A tyrosine ringed by the binder's aromatic side chains was the landmark of this site on a prebacteriocin from Schleiferilactobacillus. The binder was a helical miniprotein of 92 residues. All structures and binding effects described here came from prediction rather than measurement.

Target sequence: MNTKEKKLFQALDQAYMDPDVKKDPSLTAMIEENAEVLNASDSNDAYIHAVANLANGISQYYLTHRGVPEVLMSIYQLIKADIPEAHVDADYYRKKAEAIGLSFFPVIFH

Starting binder: MDELKEEFVKAAMEYDPDISEEEAEELWDEVNNIFPQVFFELYLESGEHPDDEKVEEVRAKLVEVALEALKENLSYREVKKIIRDLFEEVLS

This is the structural model for those sequences.
Amino acid sequence: MNTKEKKLFQALDQAYMDPDVKKDPSLTAMIEENAEVLNASDSNDAYIHAVANLANGISQYYLTHRGVPEVLMSIYQLIKADIPEAHVDADYYRKKAEAIGLSFFPVIFH
Amino acid sequence: MDELKEEFVKAAMEYDPDISEEEAEELWDEVNNIFPQVFFELYLESGEHPDDEKVEEVRAKLVEVALEALKENLSYREVKKIIRDLFEEVLS
Repeated sequence: MNTKEKKLFQALDQAYMDPDVKKDPSLTAMIEENAEVLNASDSNDAYIHAVANLANGISQYYLTHRGVPEVLMSIYQLIKADIPEAHVDADYYRKKAEAIGLSFFPVIFH
Repeated sequence: MDELKEEFVKAAMEYDPDISEEEAEELWDEVNNIFPQVFFELYLESGEHPDDEKVEEVRAKLVEVALEALKENLSYREVKKIIRDLFEEVLS
């Protein structure tokens, strides 16, 4: 486990034991799932996947509850610089459509 | 699928004949995930956030934001800035 993964895993382990986290099954599930992602693989892809999941989960929890346990605020600050850019680029989706469309286009060409 | 997501997907597929329903849903989900992150980050930076009514005013504009992203080929940074500007407008 690399340094960033180890640091994040340790933070998740501590958060799992936090009383405010333990009383909310949605938070314990989020922590367990992402700790498992990190534990299953040493890859940078696993780290970034966990980071993205946690950023989405923590921010969504805050939006709904107008509060989040301090330990999760600390985790968000820990990962903030590594949150991947969302795929909102329309060309990304058009290229997927073009790849599919190539099999349908040139039946007849003048 | 929630009401705003359905609204976006329908409008996106009407605008762009090459986008599938699944691709429109993915684009919406990515834009919709930026929304809470910007809300939370504003709180972390300033200690303030809009009340529930103002949050819903911004949320109601997300369909327009996602459609603009599709129509104008906006980047992640441009979309995030638009959402942030919307939140800052309701705080002023």

That tyrosine, target Tyr62, met Phe39, Phe40 and Tyr43 on the binder's second helix and His49 in the following loop. Each variant was compared with the baseline, the best design up to that point, and its mutations were kept only if it improved on that design. All mutations were in the binder.

With Ile34 to Met and Phe40 to Asp, the binder's predicted hold on the target loosened sharply. On helix 2, Ile34 had touched target Ala86, while Phe40 had nestled among target Ile58, Ser59, Tyr62, Val68 and Tyr76. The variant could not be placed reliably on the target. Burying a carboxylate in that largely nonpolar pocket was the likely problem, though neither mutation was tested alone.

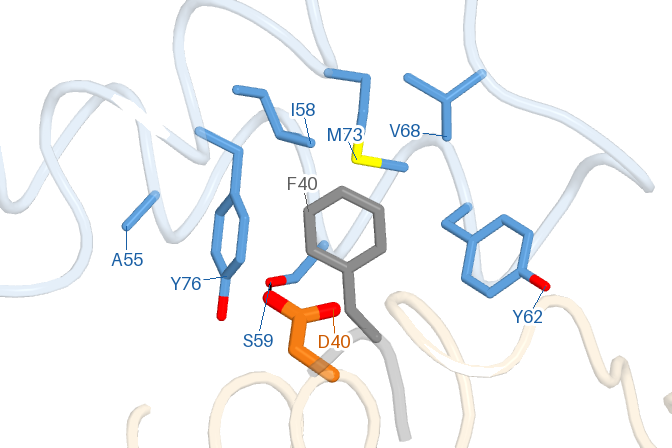
Phe40 to Asp, with the old side chain gray, the new one orange, and target residues including Ile58, Tyr62, Val68 and Tyr76 blue. Throughout, dashed lines are the polar contacts of just the one model drawn; some don't hold up in repeat predictions, and the text doesn't count them.

With Asn33 to Gln and Tyr76 to Trp, the binder was expected to bind about as tightly. The longer amide on helix 2 still met target Asn56, and the larger ring on helix 4 still lay against target Glu85 and Ala86. Both mutations preserved the chemistry of their positions.

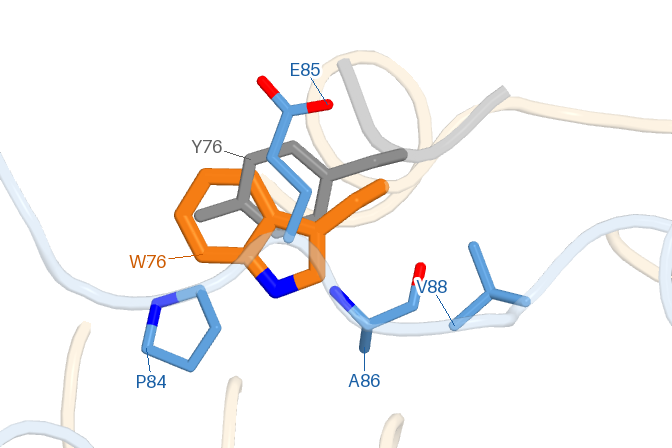
Binder Tyr76 to Trp beside target Pro84, Glu85, Ala86 and Val88.

The variant carrying Pro36 to Ala and Tyr76 to Arg was predicted to bind more avidly, and became the baseline. Ala36 stayed against target Ser59 and Gln60 but left Leu63. Arg76 rested on target Glu85 and formed a hydrogen bond with Ala86, backbone to backbone. Alanine may have suited helix 2 better than proline, and a positive charge may have suited the nearby glutamate.

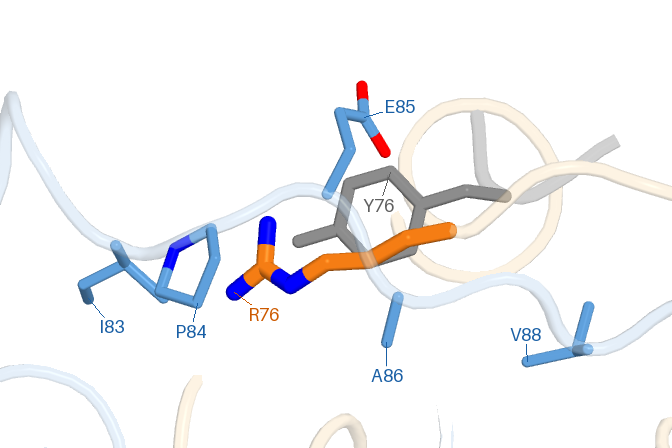
Binder Tyr76 to Arg near target Ile83, Glu85 and Ala86.

Upon mutation of Glu26 to Asp and Arg76 to His, the modelled complex formed about as readily. On helix 2, position 26 traded target Phe109 for contact with Tyr93 and a salt bridge to Lys96. His76 touched target Glu85 and Val88 but lacked the backbone bond to Ala86. Gains and losses may have cancelled.

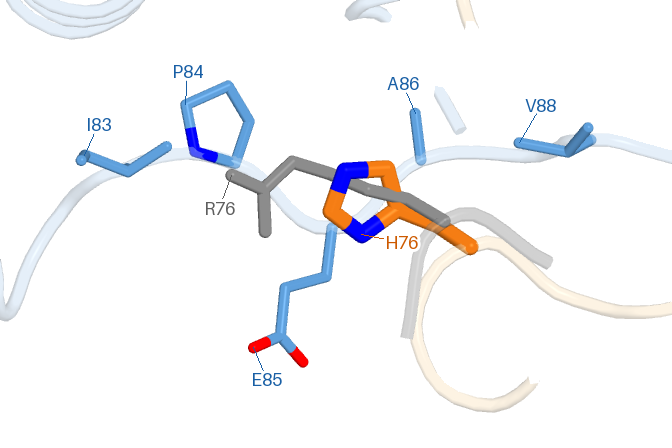
Arg76 to His alongside target Glu85, Ala86 and Val88.

Asn73 to His gave what was predicted to be a far worse binder. The asparagine, in the loop before helix 4, had leaned on target Asp89, whereas the histidine found no lasting partner. The binder shifted, and its Phe39 lost target Tyr62, Leu63 and Arg66. New contacts elsewhere apparently did not make up for this.

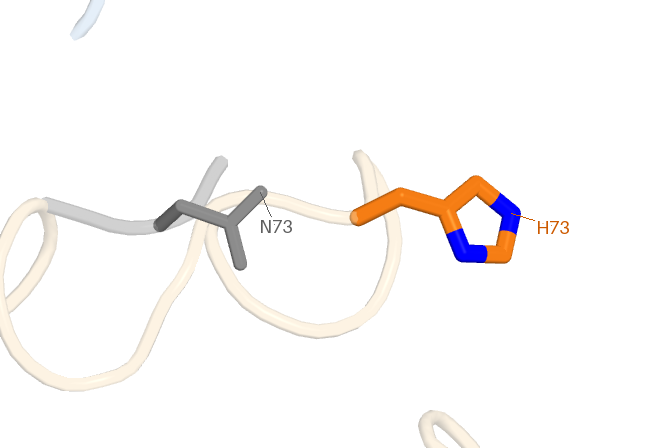
Asn73 to His, with the old binder overlaid on the new pose and no target residue near enough to draw.

For Glu45 to Lys with Leu74 to Ile, computed binding was steady. Glu45, on helix 2, had only grazed target Lys80, and its replacement made no regular contact. In the loop, Ile74 brushed target Val88 and Asp89 as leucine had. Such marginal contact probably explained why even a charge reversal was tolerated.

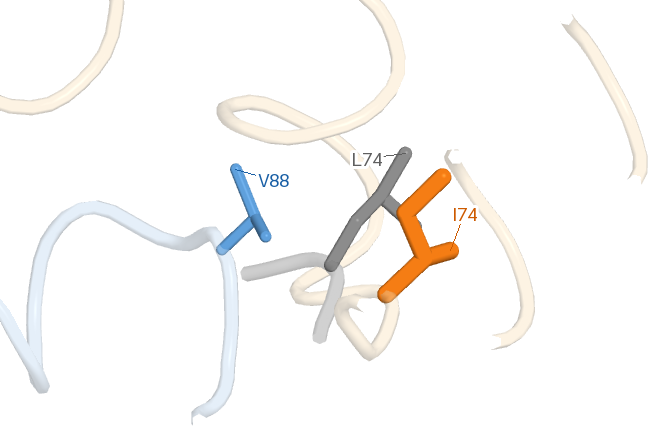
Leu74 to Ile next to target Val88.

With Asn33 to Phe and Tyr43 to Arg, the modelled grip weakened. Phe33 still touched target Asn56 but could not reproduce the amide's hydrogen bond to target Gln60. Arg43 kept target Tyr62 and lost Met73. Either the missing polar bond or the reduced nonpolar packing could have been responsible.

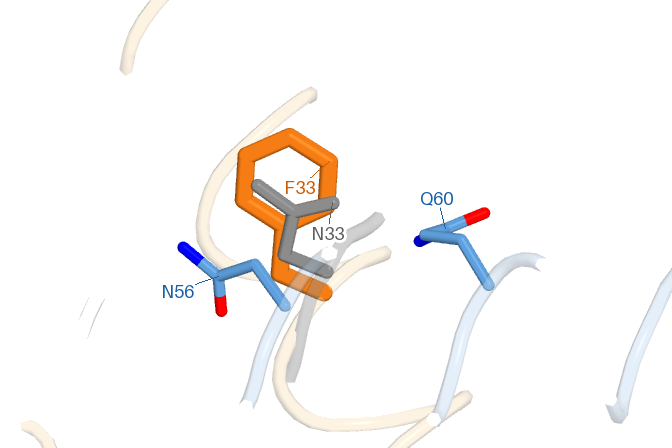
Asn33 to Phe facing target Asn56 and Gln60.

With Glu23 to Asp and Glu26 to Lys, the binder was expected to bind more tightly, and both mutations entered the baseline. On helix 2, Glu23 had skimmed target Arg94 and Phe109, and Glu26 had rested on that same phenylalanine. Neither replacement contacted the target consistently, so the contacts did not explain the gain.

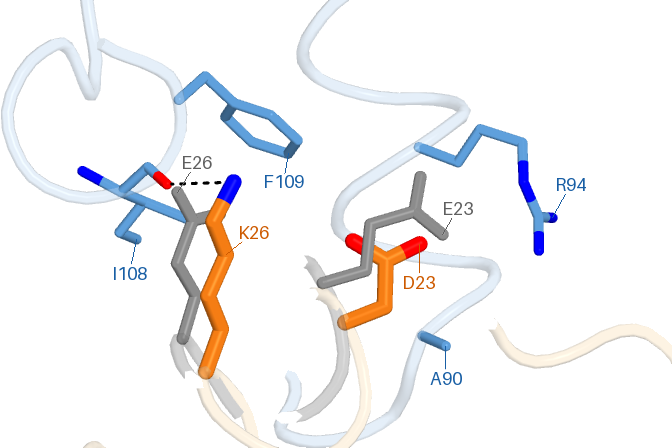
Glu23 to Asp and Glu26 to Lys, with target Ala90, Arg94, Ile108 and Phe109.

The Arg76 to Tyr variant was predicted to bind less avidly than the baseline. Arginine had lain against target Glu85, and the restored tyrosine touched both Glu85 and Ala86, while binder Gln37 lost target Ser59. This reversion isolated a preference for arginine over tyrosine, perhaps electrostatic, although histidine had been tolerated alongside another mutation.

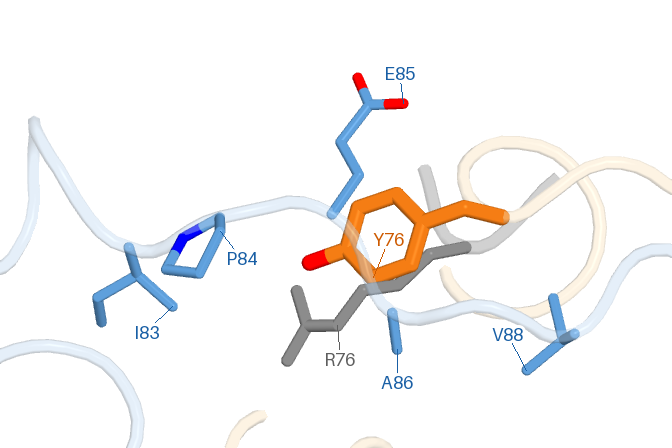
Arg76 to Tyr beside target Glu85, Ala86 and Val88.

Upon mutation of Asp52 to Val, the complex was predicted to form less readily. Asp52, on helix 3, had made a salt bridge with target Arg66, which valine scarcely reached. As the only mutation, it gave good reason to think that the charge pair contributed.

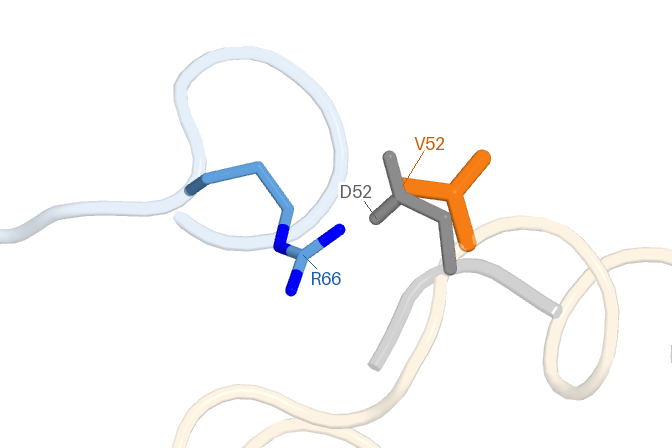
Asp52 to Val opposite target Arg66.

Gln37 to Tyr with His49 to Tyr yielded a much poorer binder in the prediction. On helix 2, Tyr37 kept target Ala55 and the hydrogen bond to Asn56 but lost Ser59. Tyr49 lay against target Arg66, giving up the histidine's packing and hydrogen bond with Tyr62. Binder Glu41 also parted from target Tyr76, and binder Phe40 from target Val68, suggesting that the bulkier rings disturbed the surrounding fit.

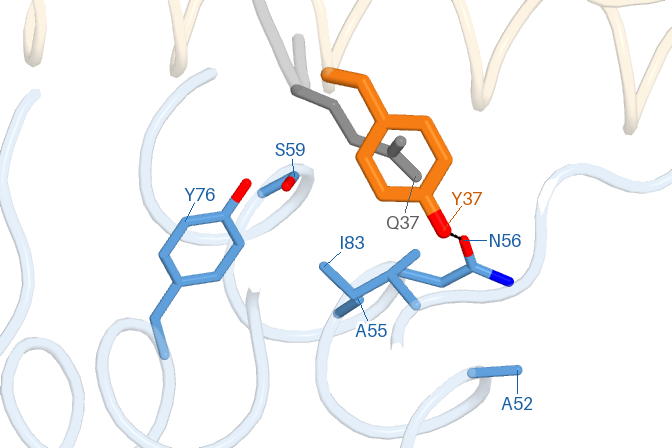
Gln37 to Tyr among target Ala55, Asn56, Ser59 and Tyr76.

For Ser75 to Ala with Arg77 to Trp, predicted binding stayed about level. Loop position 75 only brushed target Glu85 with either side chain. On helix 4, Arg77 had packed against that glutamate, while tryptophan hardly met it. Neither original side chain seemed essential.

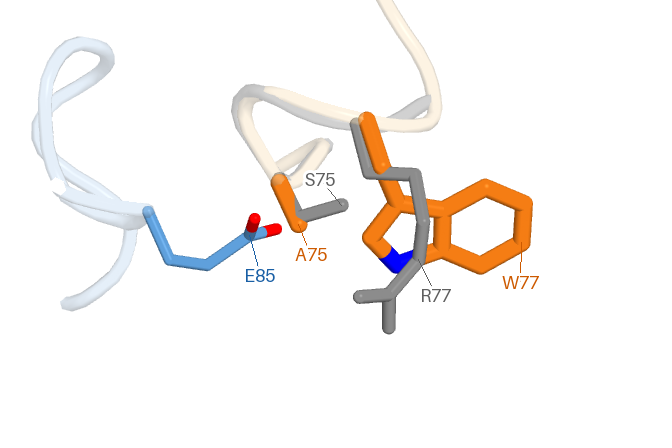
Ser75 to Ala and Arg77 to Trp near target Glu85, with the old binder overlaid on the new pose.

With Ile19 to Met and Arg59 to Tyr, the computed hold was essentially unchanged. Loop residue 19 gained a glancing contact with target Tyr93, and residue 59 on helix 3 lost one with target Leu63. The binder shifted and made hydrogen bonds to target Tyr93 and Gln60, without evident net benefit.

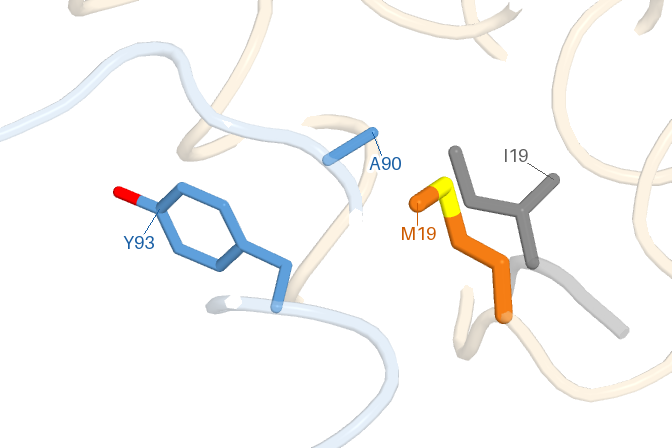
Ile19 to Met near target Ala90 and Tyr93.

With Lys26 to Arg and Gln37 to Glu, the binder was expected to bind far less tightly. Position 26 had no stable contact either way. Glu37 left target Ala55, Asn56 and Ser59 for Ile83, and binder Asn33 also lost target Asn56. Glutamate resembles glutamine in shape but carries a charge and lacks its hydrogen bond donor, which made it the likelier, though unproven, cause.

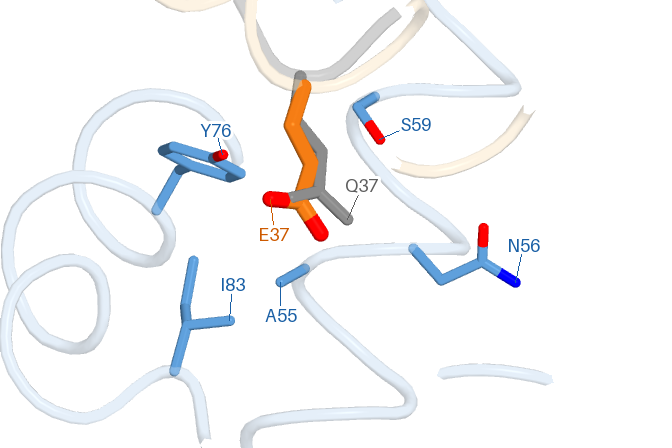
Gln37 to Glu with target Ala55, Asn56, Ser59 and Ile83.

The variant with Asn32 to Ser and Phe40 to Tyr was predicted to bind much as the baseline did. Ser32, on helix 2, hydrogen bonded to target Gln60, which asparagine had only grazed. Tyr40 occupied the phenylalanine's pocket, losing target Met73 as binder Tyr43 picked it up. The pocket appeared to accept either ring.

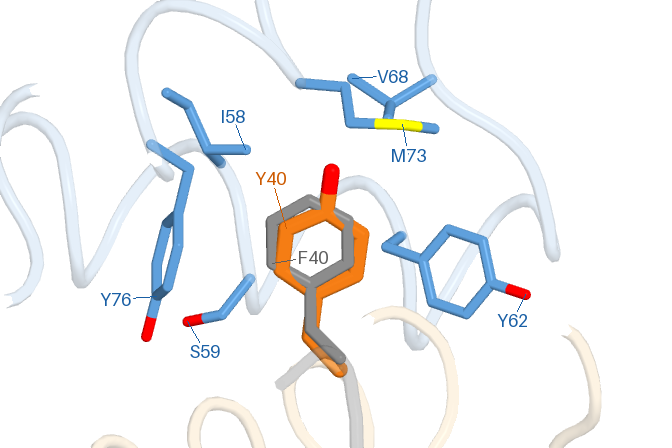
Phe40 to Tyr amid target Ile58, Tyr62, Val68, Met73 and Tyr76.

Upon mutation of Arg59 to Gln, the modelled complex formed about as readily as before. A faint contact with target Leu63 disappeared, as it had with tyrosine here, so this position probably contributed little.

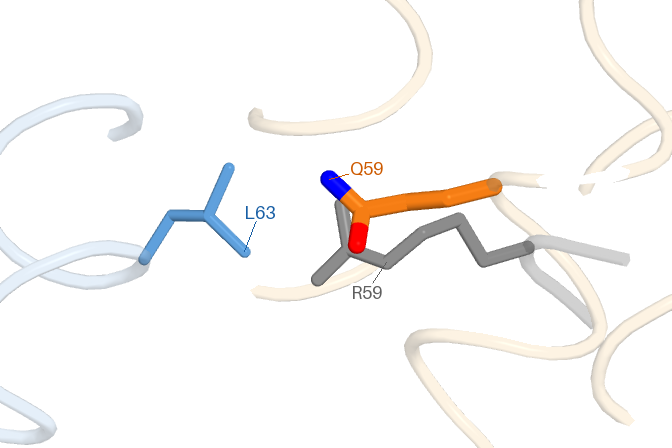
Arg59 to Gln near target Leu63.

His49 to Phe produced a far weaker predicted binder. Histidine had both packed against target Tyr62 and hydrogen bonded to it, whereas phenylalanine made only slight contact, and the binder moved. Together with the earlier tyrosine variant, this suggested that the position needed the small, polar imidazole and that aromaticity was not enough.

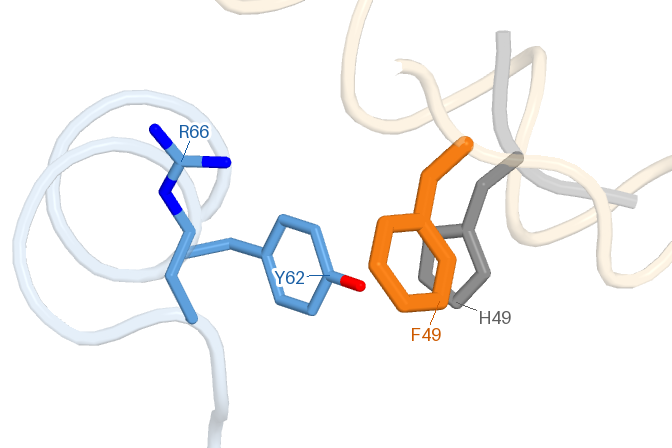
His49 to Phe beside target Tyr62 and Arg66.

For Leu44 to Val with Val55 to Ala, computed binding was lower. On helix 2, Val44 kept target Tyr76 but no longer reached Met73. On helix 3, Ala55 lost light contacts with target Leu63 and Arg66. The pose changed, and binder Gln37 and Glu41 lost packing too, so the shorter side chains may have left the interface underfilled.

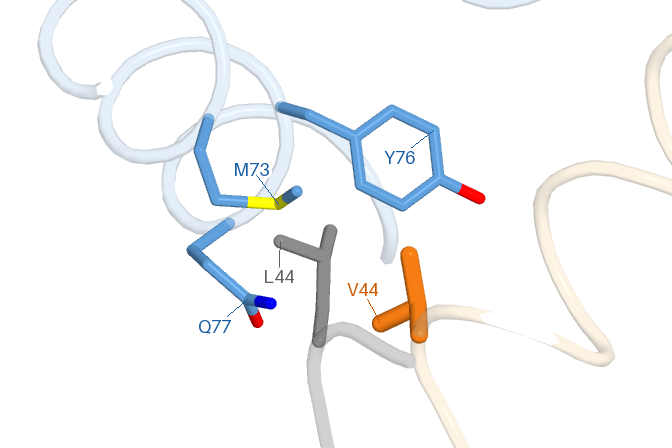
Leu44 to Val with target Met73, Tyr76 and Gln77.

With Asn73 to His, tried on the current baseline, the predicted hold tightened, and the mutation was kept. Here Asn73 had lacked a regular partner. His73 made a backbone hydrogen bond to target His87, hydrogen bonded to Asp89 and packed against Tyr93. Binder Asp16 also engaged target Tyr92, and binder Asp23 formed a salt bridge with target Lys95. The same mutation had fared badly before Asp23 and Lys26 were present, so that pair presumably allowed an arrangement in which histidine could reach the target.

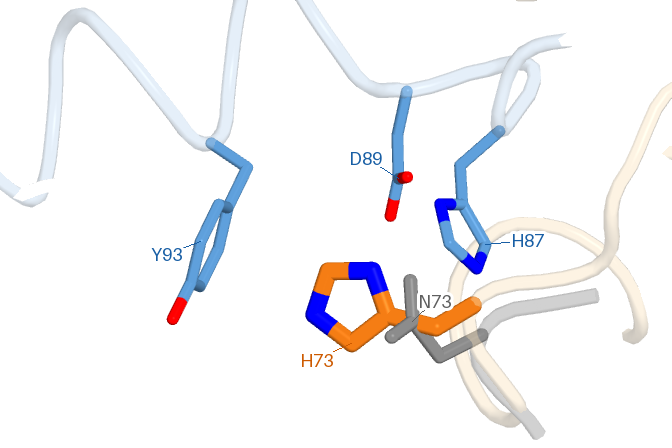
Asn73 to His with target His87, Asp89 and Tyr93.

This variant was the best overall and was predicted to bind far better than the start, through a confidently modelled interface. It carried Glu23 to Asp, Glu26 to Lys, Pro36 to Ala, Asn73 to His and Tyr76 to Arg.

Final binder: MDELKEEFVKAAMEYDPDISEEDAEKLWDEVNNIFAQVFFELYLESGEHPDDEKVEEVRAKLVEVALEALKEHLSRREVKKIIRDLFEEVLS

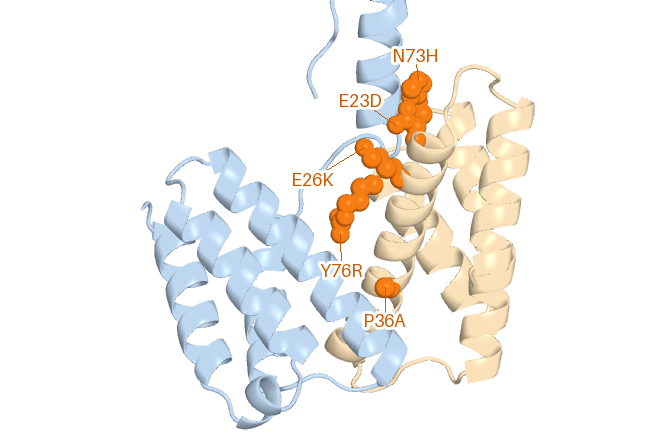
The final complex, with the target pale blue, the binder pale orange and the side chains that differ from the start as orange spheres.

The predictions favored a binder whose second helix carried the core of the interface. That meant an aromatic ring, Phe or Tyr, at position 40 in the pocket beside target Tyr62, and a neutral amide at 37 facing target Asn56 and Ser59. Paired mutations also pointed to an amide at 33, alanine at 36, tyrosine at 43 and leucine at 44. Single mutations gave firmer support to His49 against target Tyr62, Asp52 against target Arg66, and arginine over tyrosine at 76 near target Glu85. His73 was favored only in the company of Asp23 and Lys26.

Binder positions 45, 59, 75 and 77 tolerated the changes tried. The predictions argued against acidic residues at 37 or 40, larger rings at 49, loss of the carboxylate at 52, and shortening the nonpolar side chains at 44 and 55 together.